The target is a SiaC family regulatory phosphoprotein domain-containing protein from Thermodesulfobacteriota.

Here is the target sequence: MQDLLIKGTKSSPSIAFCAADGNLSIRGESYPEHAVKFYEPVLQWIRDFLETESTPLHLTVDIVYFNSSSSKILMNLFDMLEEAAAGGRQVQVVWRHHEENEIAQECGEEFKEETQFLRFELQSYGDA

And here is our starting nanobody, numbered sequentially along the chain: EVQLVESGGGLVEAGGSLRLSCVASGLTLSDYAIAWFRQVPGQEREFVSHITRILGPTYYADSVKGRFTISRDNAKNAMYLQMNELKPDDTAVYYCAAAGRGIKDYDLAEKYDFWGQGTQVTVSS

The two are predicted to dock like this:
């Protein structure tokens, strides 16, 4: 299957999904005008990858800000990965946030609390 | 108003089969984690089966594995439990249940926010 590459904007994250090694990333800010439309190809790609490939899936999420519609879509994405993990698929999420970004940290912790099978790890970073 | 309504229970001889149905109104079942539980008077509710919200894997209590099959029909806003090779020990009131989130703690009754009133299944020897 082909890679998914979407350039980020001020209001929508960059998407870089590599089918060959299963390294997936979502980075930036997320308050797109039409969140469902923006994320539809993103979610469909992951569904197709889970159905057609056996490669472990590693997703990095590094979103500085996201609105409520994006949060609901992320919740559905993580629930999909949780279901795959429960079925024995090797999947992992790394939630990256700046150490001073308390809202992003709290959201990541809330997402992690709902996982049982999915390896969901938070990584804080500083300015160096 | 949210309602879950079970049907299809009854009396059946050991080794027989029944198909339970649960029809929802006031919510869209495809948005929910759904499960079957059962209860014998004087005992706590026992997990029977769960079907996931998005990808659709199914889970079963060990006591029913290989005999029971959970399914859903999103077009009818319904879920089902096909029960084969029934045993007297399967005698119970069967409940359908729904929760707003995924599969964490899917075998715990406290996860589920909406419950049906139950349908009696009685298996005679």

Every structure and outcome we discuss is a computed prediction, with nothing measured at the bench.

## Variant 1: Leu29Phe and Thr58Pro

The variant with Leu29Phe and Thr58Pro is predicted to bind far less strongly than the starting design, our parent sequence. Neither binder residue, Leu29 in CDR1 or Thr58 in CDR2, makes lasting contact with the target, yet the variant has no reliable binding position. A bulkier side chain or a stiffer backbone might distort the loops, but the contacts don't tell us. We keep neither mutation.

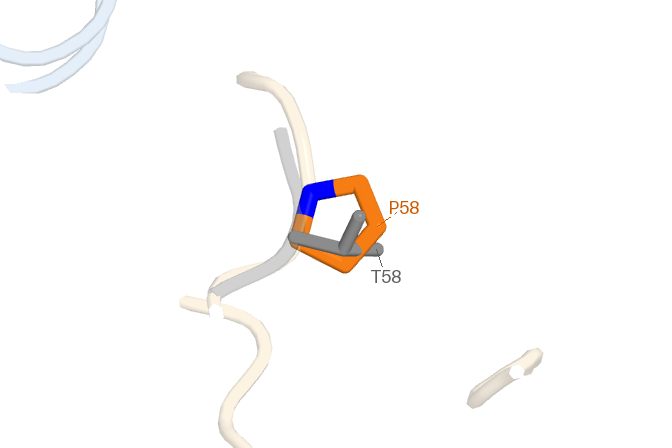
Here is Thr58Pro overlaid on the parent's pose, old side chain gray and new one orange, with no target residue (blue in these close-ups) near enough to draw. In every panel, a dashed line is a polar contact in that particular model; only those that persist from model to model count as bonds in the text.

## Variant 2: Lys104Tyr

With Lys104Tyr in place, the binder is predicted to fall far short of the parent sequence. In CDR3, Lys104 hydrogen-bonds to the backbone of target Glu113 and rests against target Gln116. With tyrosine, the whole placement becomes uncertain. Plausibly a rigid, neutral ring cannot stand in for a flexible, positive side chain on this acidic surface. Lysine stays.

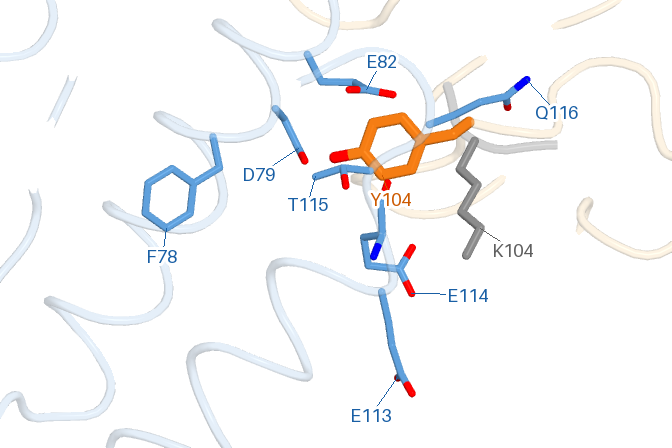
Lys104Tyr is overlaid on the parent's pose, near target Glu113, Glu114 and Gln116.

## Variant 3: Arg53Leu and Ile103Met

The bottom line on Arg53Leu with Ile103Met is much poorer predicted binding. Arg53, in CDR2, forms a salt bridge with target Asp79 and a hydrogen bond with target Asn76. Ile103, in CDR3, nestles against the target's Glu82, Glu83, Ala86 and Phe117.

The variant finds no convincing fit. Leucine cannot supply arginine's polar interactions, and methionine may fit less snugly than isoleucine. We can't separate these effects, and both mutations are dropped.

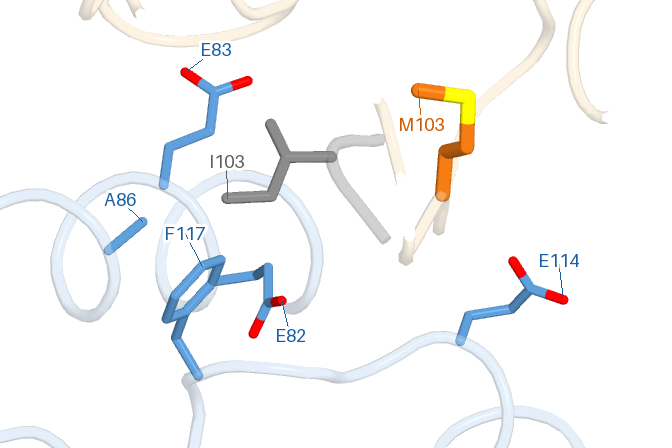
Ile103Met is superimposed on the parent's pose, among target Glu82, Glu83, Ala86 and Phe117.

## Variant 4: Tyr59Arg

Bearing Tyr59Arg, the binder is expected to hold the target far less strongly. Tyr59, in CDR2, only grazes target Ala86, but with arginine there is no dependable docking. Perhaps this spot, next to a small nonpolar side chain, suits an aromatic ring better than a long, charged group. The parent sequence stands.

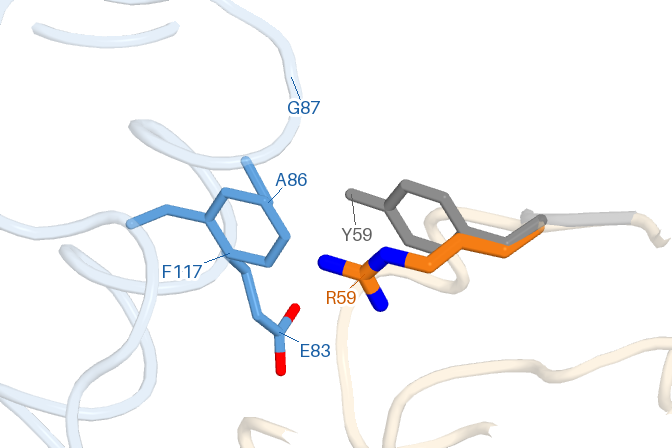
Tyr59Arg is laid over the parent's pose, with target Glu83, Ala86, Gly87 and Phe117.

## Variant 5: Arg101Leu

According to the prediction, Arg101Leu severely compromises binding. In CDR3, Arg101 lies against target Met75 and Glu114 and makes a salt bridge with target Asp79. Leucine offers nonpolar surface but no charge, and the binder's position becomes unclear. Since this mutation comes alone, we can reasonably infer that arginine's charge and reach matter here. We retain Arg101.

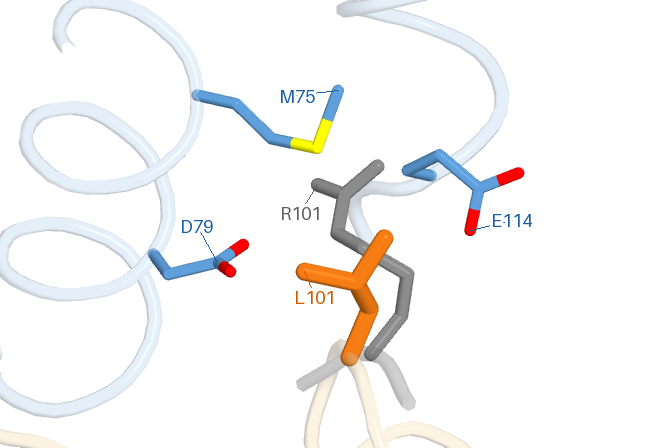
Arg101Leu is shown with target Met75, Asp79 and Glu114.

## Variant 6: Leu55Asp and Tyr59Pro

Put Leu55Asp and Tyr59Pro into CDR2, and we get a far poorer predicted binder than the parent sequence. Leu55 sits against target Met80, Glu83 and Ala84, while Tyr59 skims target Ala86. The variant gives no trustworthy arrangement to inspect. Aspartate would bring negative charge near Glu83, and proline would constrain the backbone, so either could be responsible. Neither goes forward.

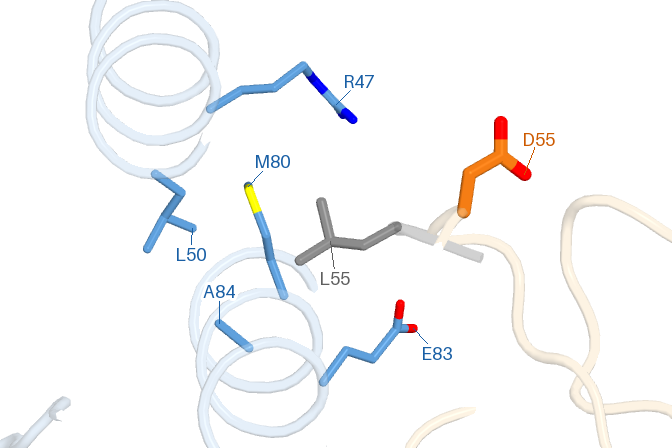
Leu55Asp is overlaid on the parent's pose, near target Met80, Glu83 and Ala84.

## Variant 7: Asp105Thr

The Asp105Thr variant probably binds far less strongly, going by the computed result. Asp105, in CDR3, only brushes target Gln116, yet threonine leaves the binder without a well-defined position. So faint a contact doesn't explain so large a loss. Aspartate may help shape its own loop, though that is conjecture. It stays in the sequence.

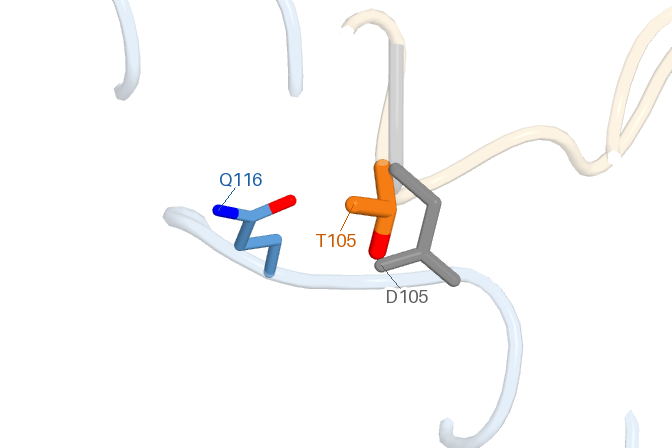
Asp105Thr is superimposed on the parent's pose, beside target Gln116.

## Variant 8: Leu55Lys and Tyr59Phe

With Leu55Lys and Tyr59Phe in place, the binder is predicted to underperform the parent sequence by a wide margin. Lysine puts a charge where leucine meets target Met80 and Ala84, while phenylalanine removes a hydroxyl from the ring near target Ala86. No reliable complex emerges. The lysine is the more drastic chemical change, but this pair alone cannot assign blame, and we set it aside.

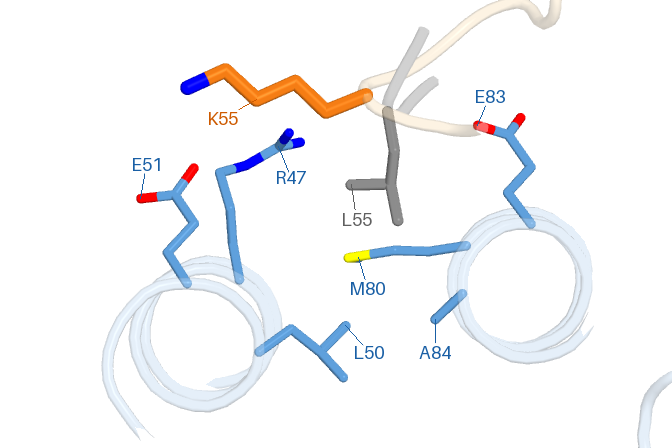
Leu55Lys is laid over the parent's pose, with target Arg47, Leu50, Met80, Glu83 and Ala84.

## Variant 9: Pro57Ser

The verdict on Pro57Ser is much poorer predicted binding. Pro57, in CDR2, makes only glancing contact with target Glu83, and with serine the docking becomes uncertain. There is little direct contact to lose, so we can only suggest that a small polar residue supports this loop less well than a nonpolar one. The parent sequence is unchanged.

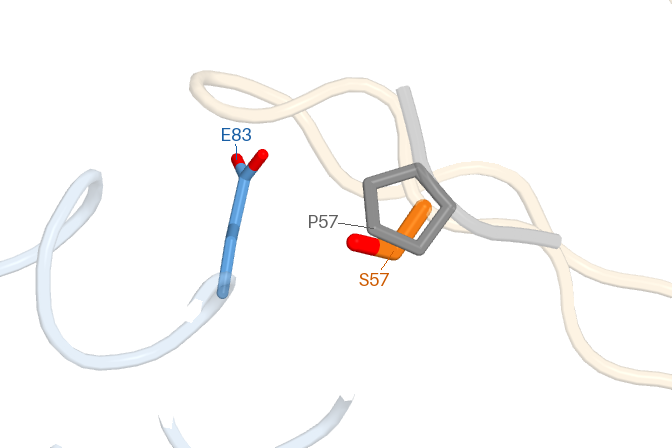
Pro57Ser is overlaid on the parent's pose, next to target Glu83.

## Variant 10: Arg101Gln and Ile103Lys

Bearing Arg101Gln and Ile103Lys in CDR3, the binder is expected to bind far more weakly. Glutamine cannot keep the salt bridge to target Asp79, and lysine brings a charge where isoleucine meets target Ala86 and Phe117. Even with target glutamates nearby to attract that lysine, the variant has no clear binding position. Either mutation could account for this, and we discard both.

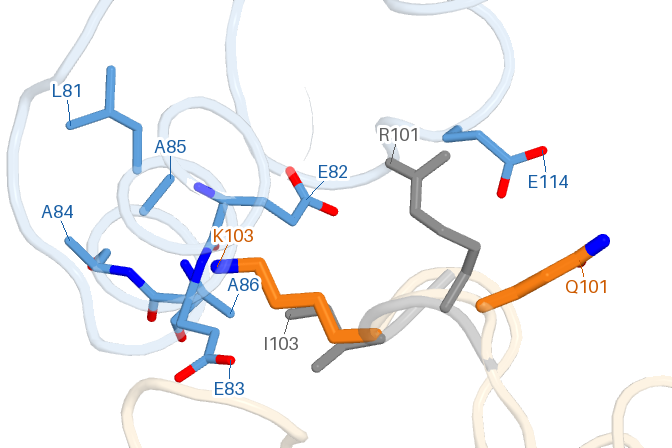
Arg101Gln and Ile103Lys are superimposed on the parent's pose, near target Glu82, Glu83, Ala86 and Glu114.

## Variant 11: Thr52Pro and Arg53Lys

As modelled, Thr52Pro with Arg53Lys appears to compromise binding badly. In CDR2, Thr52 hydrogen-bonds to target Glu83, and Arg53 engages target Asn76, Asp79 and Glu83. The variant cannot be placed with any certainty. Proline has neither threonine's hydroxyl nor a backbone NH, while lysine keeps arginine's charge but offers fewer hydrogen-bond donors. Either might upset this network, and neither is kept.

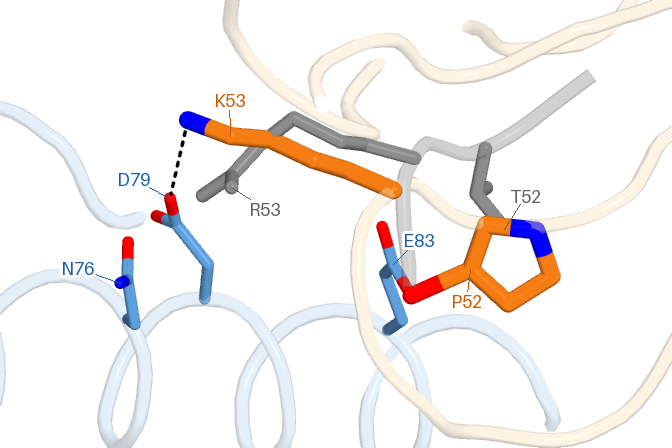
Thr52Pro and Arg53Lys are shown with target Asn76, Asp79 and Glu83.

## Variant 12: Pro57Leu and Asp113Ala

Put Pro57Leu and Asp113Ala into the binder, and we get a far better predicted binder than the parent sequence. Leu57 only grazes target Glu83, just as proline does. The binder's position 113, in CDR3, has no persistent target contact as either aspartate or alanine.

So the contacts don't explain the gain. Leucine might let CDR2 settle more favorably, or shedding a negative charge might help against an acidic surface. We can't credit either alone, and both enter our new parent sequence.

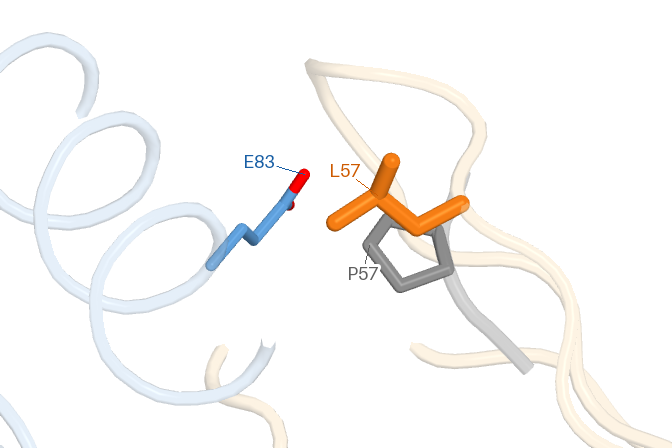
Pro57Leu is shown beside target Glu83.

## Variant 13: Leu57Thr

The Leu57Thr variant is predicted to bind less strongly than this new parent. Leucine's light touch on target Glu83 disappears with threonine. Because the binder's Ala113 is unchanged, we learn that position 57 matters in its own right. Taken with the earlier serine, this suggests that small polar side chains suit it poorly. We keep leucine.

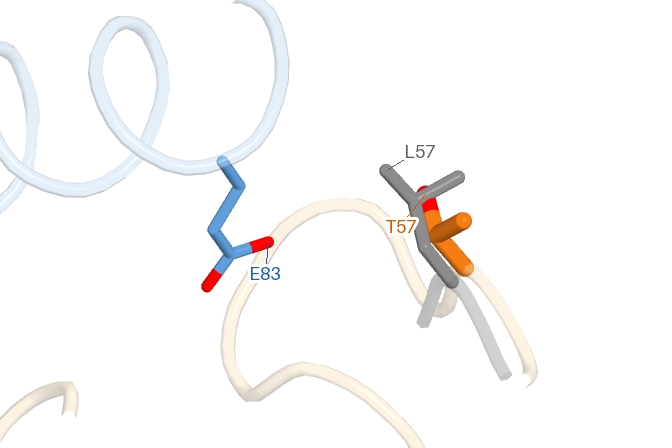
Leu57Thr is shown next to target Glu83.

## Variant 14: Arg53Glu and Ile54Phe

With Arg53Glu and Ile54Phe in CDR2, the binder is expected to underperform the parent sequence. Glu53 keeps the backbone hydrogen bond to target Glu83, but loses the links to target Asn76 and Asp79 and sets its negative charge close to Glu83. Phe54 preserves isoleucine's contacts with target Asn76, Asp79, Met80 and Glu83. Farther off, the binder's Ile103 loses touch with target Ala86 and Phe117.

The charge reversal looks the likelier cause, although it isn't tested alone. Both mutations are left behind.

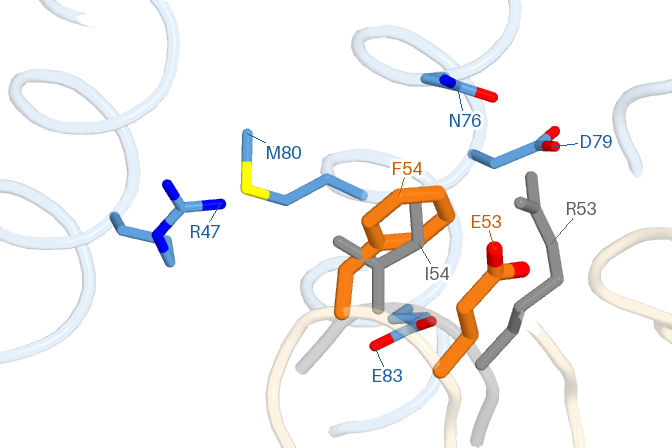
Arg53Glu and Ile54Phe are shown with target Asn76, Asp79, Met80 and Glu83.

## Variant 15: Leu55Ile

The bottom line on Leu55Ile is far poorer predicted binding. Yet isoleucine, like leucine, lies against target Met80, Glu83 and Ala84 and makes the backbone hydrogen bond to Glu83. The contacts offer no explanation. Isoleucine branches closer to the backbone, so perhaps this CDR2 position is sensitive to exact shape. Leu55 stays.

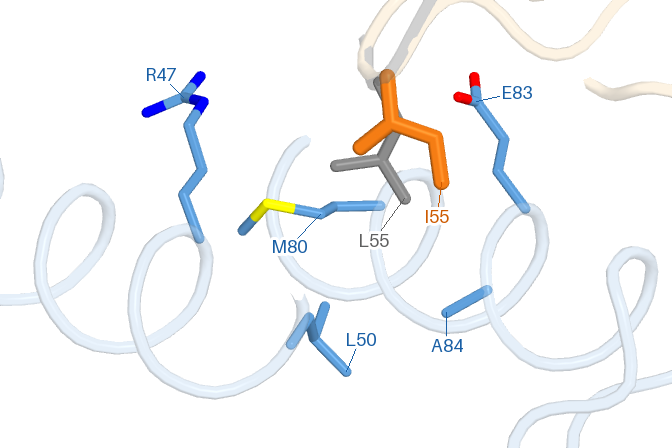
Leu55Ile is shown among target Arg47, Leu50, Met80, Glu83 and Ala84.

## Variant 16: Tyr59Phe

Bearing Tyr59Phe, the binder is predicted to bind more strongly than the parent sequence. Where tyrosine only skims target Ala86 and Gly87, phenylalanine settles against Ala86, plausibly because the ring fits closer without its hydroxyl.

The CDR3 contacts shift too. Lys104 regains the hydrogen bond to the target's Glu113 backbone seen at the start, Asp105 gains a backbone hydrogen bond to target Gln116, and Tyr106 meets target Phe117, while Ile103 gives up target Ala86. We keep this mutation. It also points to Leu55Lys as the trouble in variant 8, though the parent there is different.

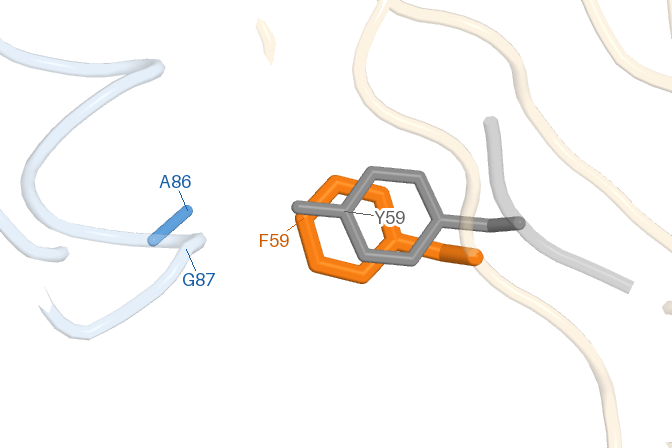
Tyr59Phe is shown with target Ala86 and Gly87.

## What this target wants from a binder

Our best design is variant 16, which carries Pro57Leu, Tyr59Phe and Asp113Ala. Its interface is confidently modelled, and its predicted binding is far better than the starting design's.

Here is its sequence: EVQLVESGGGLVEAGGSLRLSCVASGLTLSDYAIAWFRQVPGQEREFVSHITRILGLTFYADSVKGRFTISRDNAKNAMYLQMNELKPDDTAVYYCAAAGRGIKDYDLAEKYAFWGQGTQVTVSS

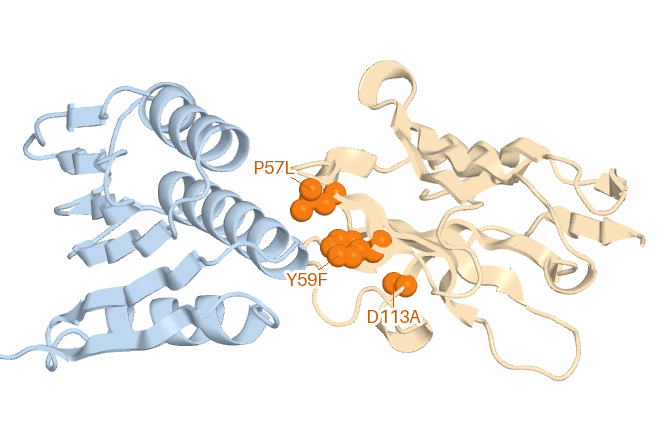
The whole final complex has the target in pale blue and the binder in pale orange, with side chains that differ from the start as orange spheres.

So what do the predictions favor? First, positive charge and hydrogen bonding facing an acidic helix. The binder's Arg53 and Arg101 pair with target Asp79, while Thr52 and the backbone of binder residues 53 to 55 hydrogen-bond to target Glu83. Along the edge, the binder's Lys104 and Asp105 engage target Glu113 and Gln116.

Second, they favor well-shaped nonpolar surfaces around that network: the binder's Ile54 and Leu55 against target Met80, Phe59 against target Ala86, and Ile103 and Tyr106 against target Phe117. They also favor Leu57 together with Ala113 in the binder, despite little or no direct contact.

Finally, the predictions argue against removing the binder's interface positive charges, placing acidic side chains near target Glu83, or putting small polar residues at binder position 57 or arginine at 59. And they advise caution with seemingly mild changes, since even isoleucine for Leu55 carries a large predicted cost.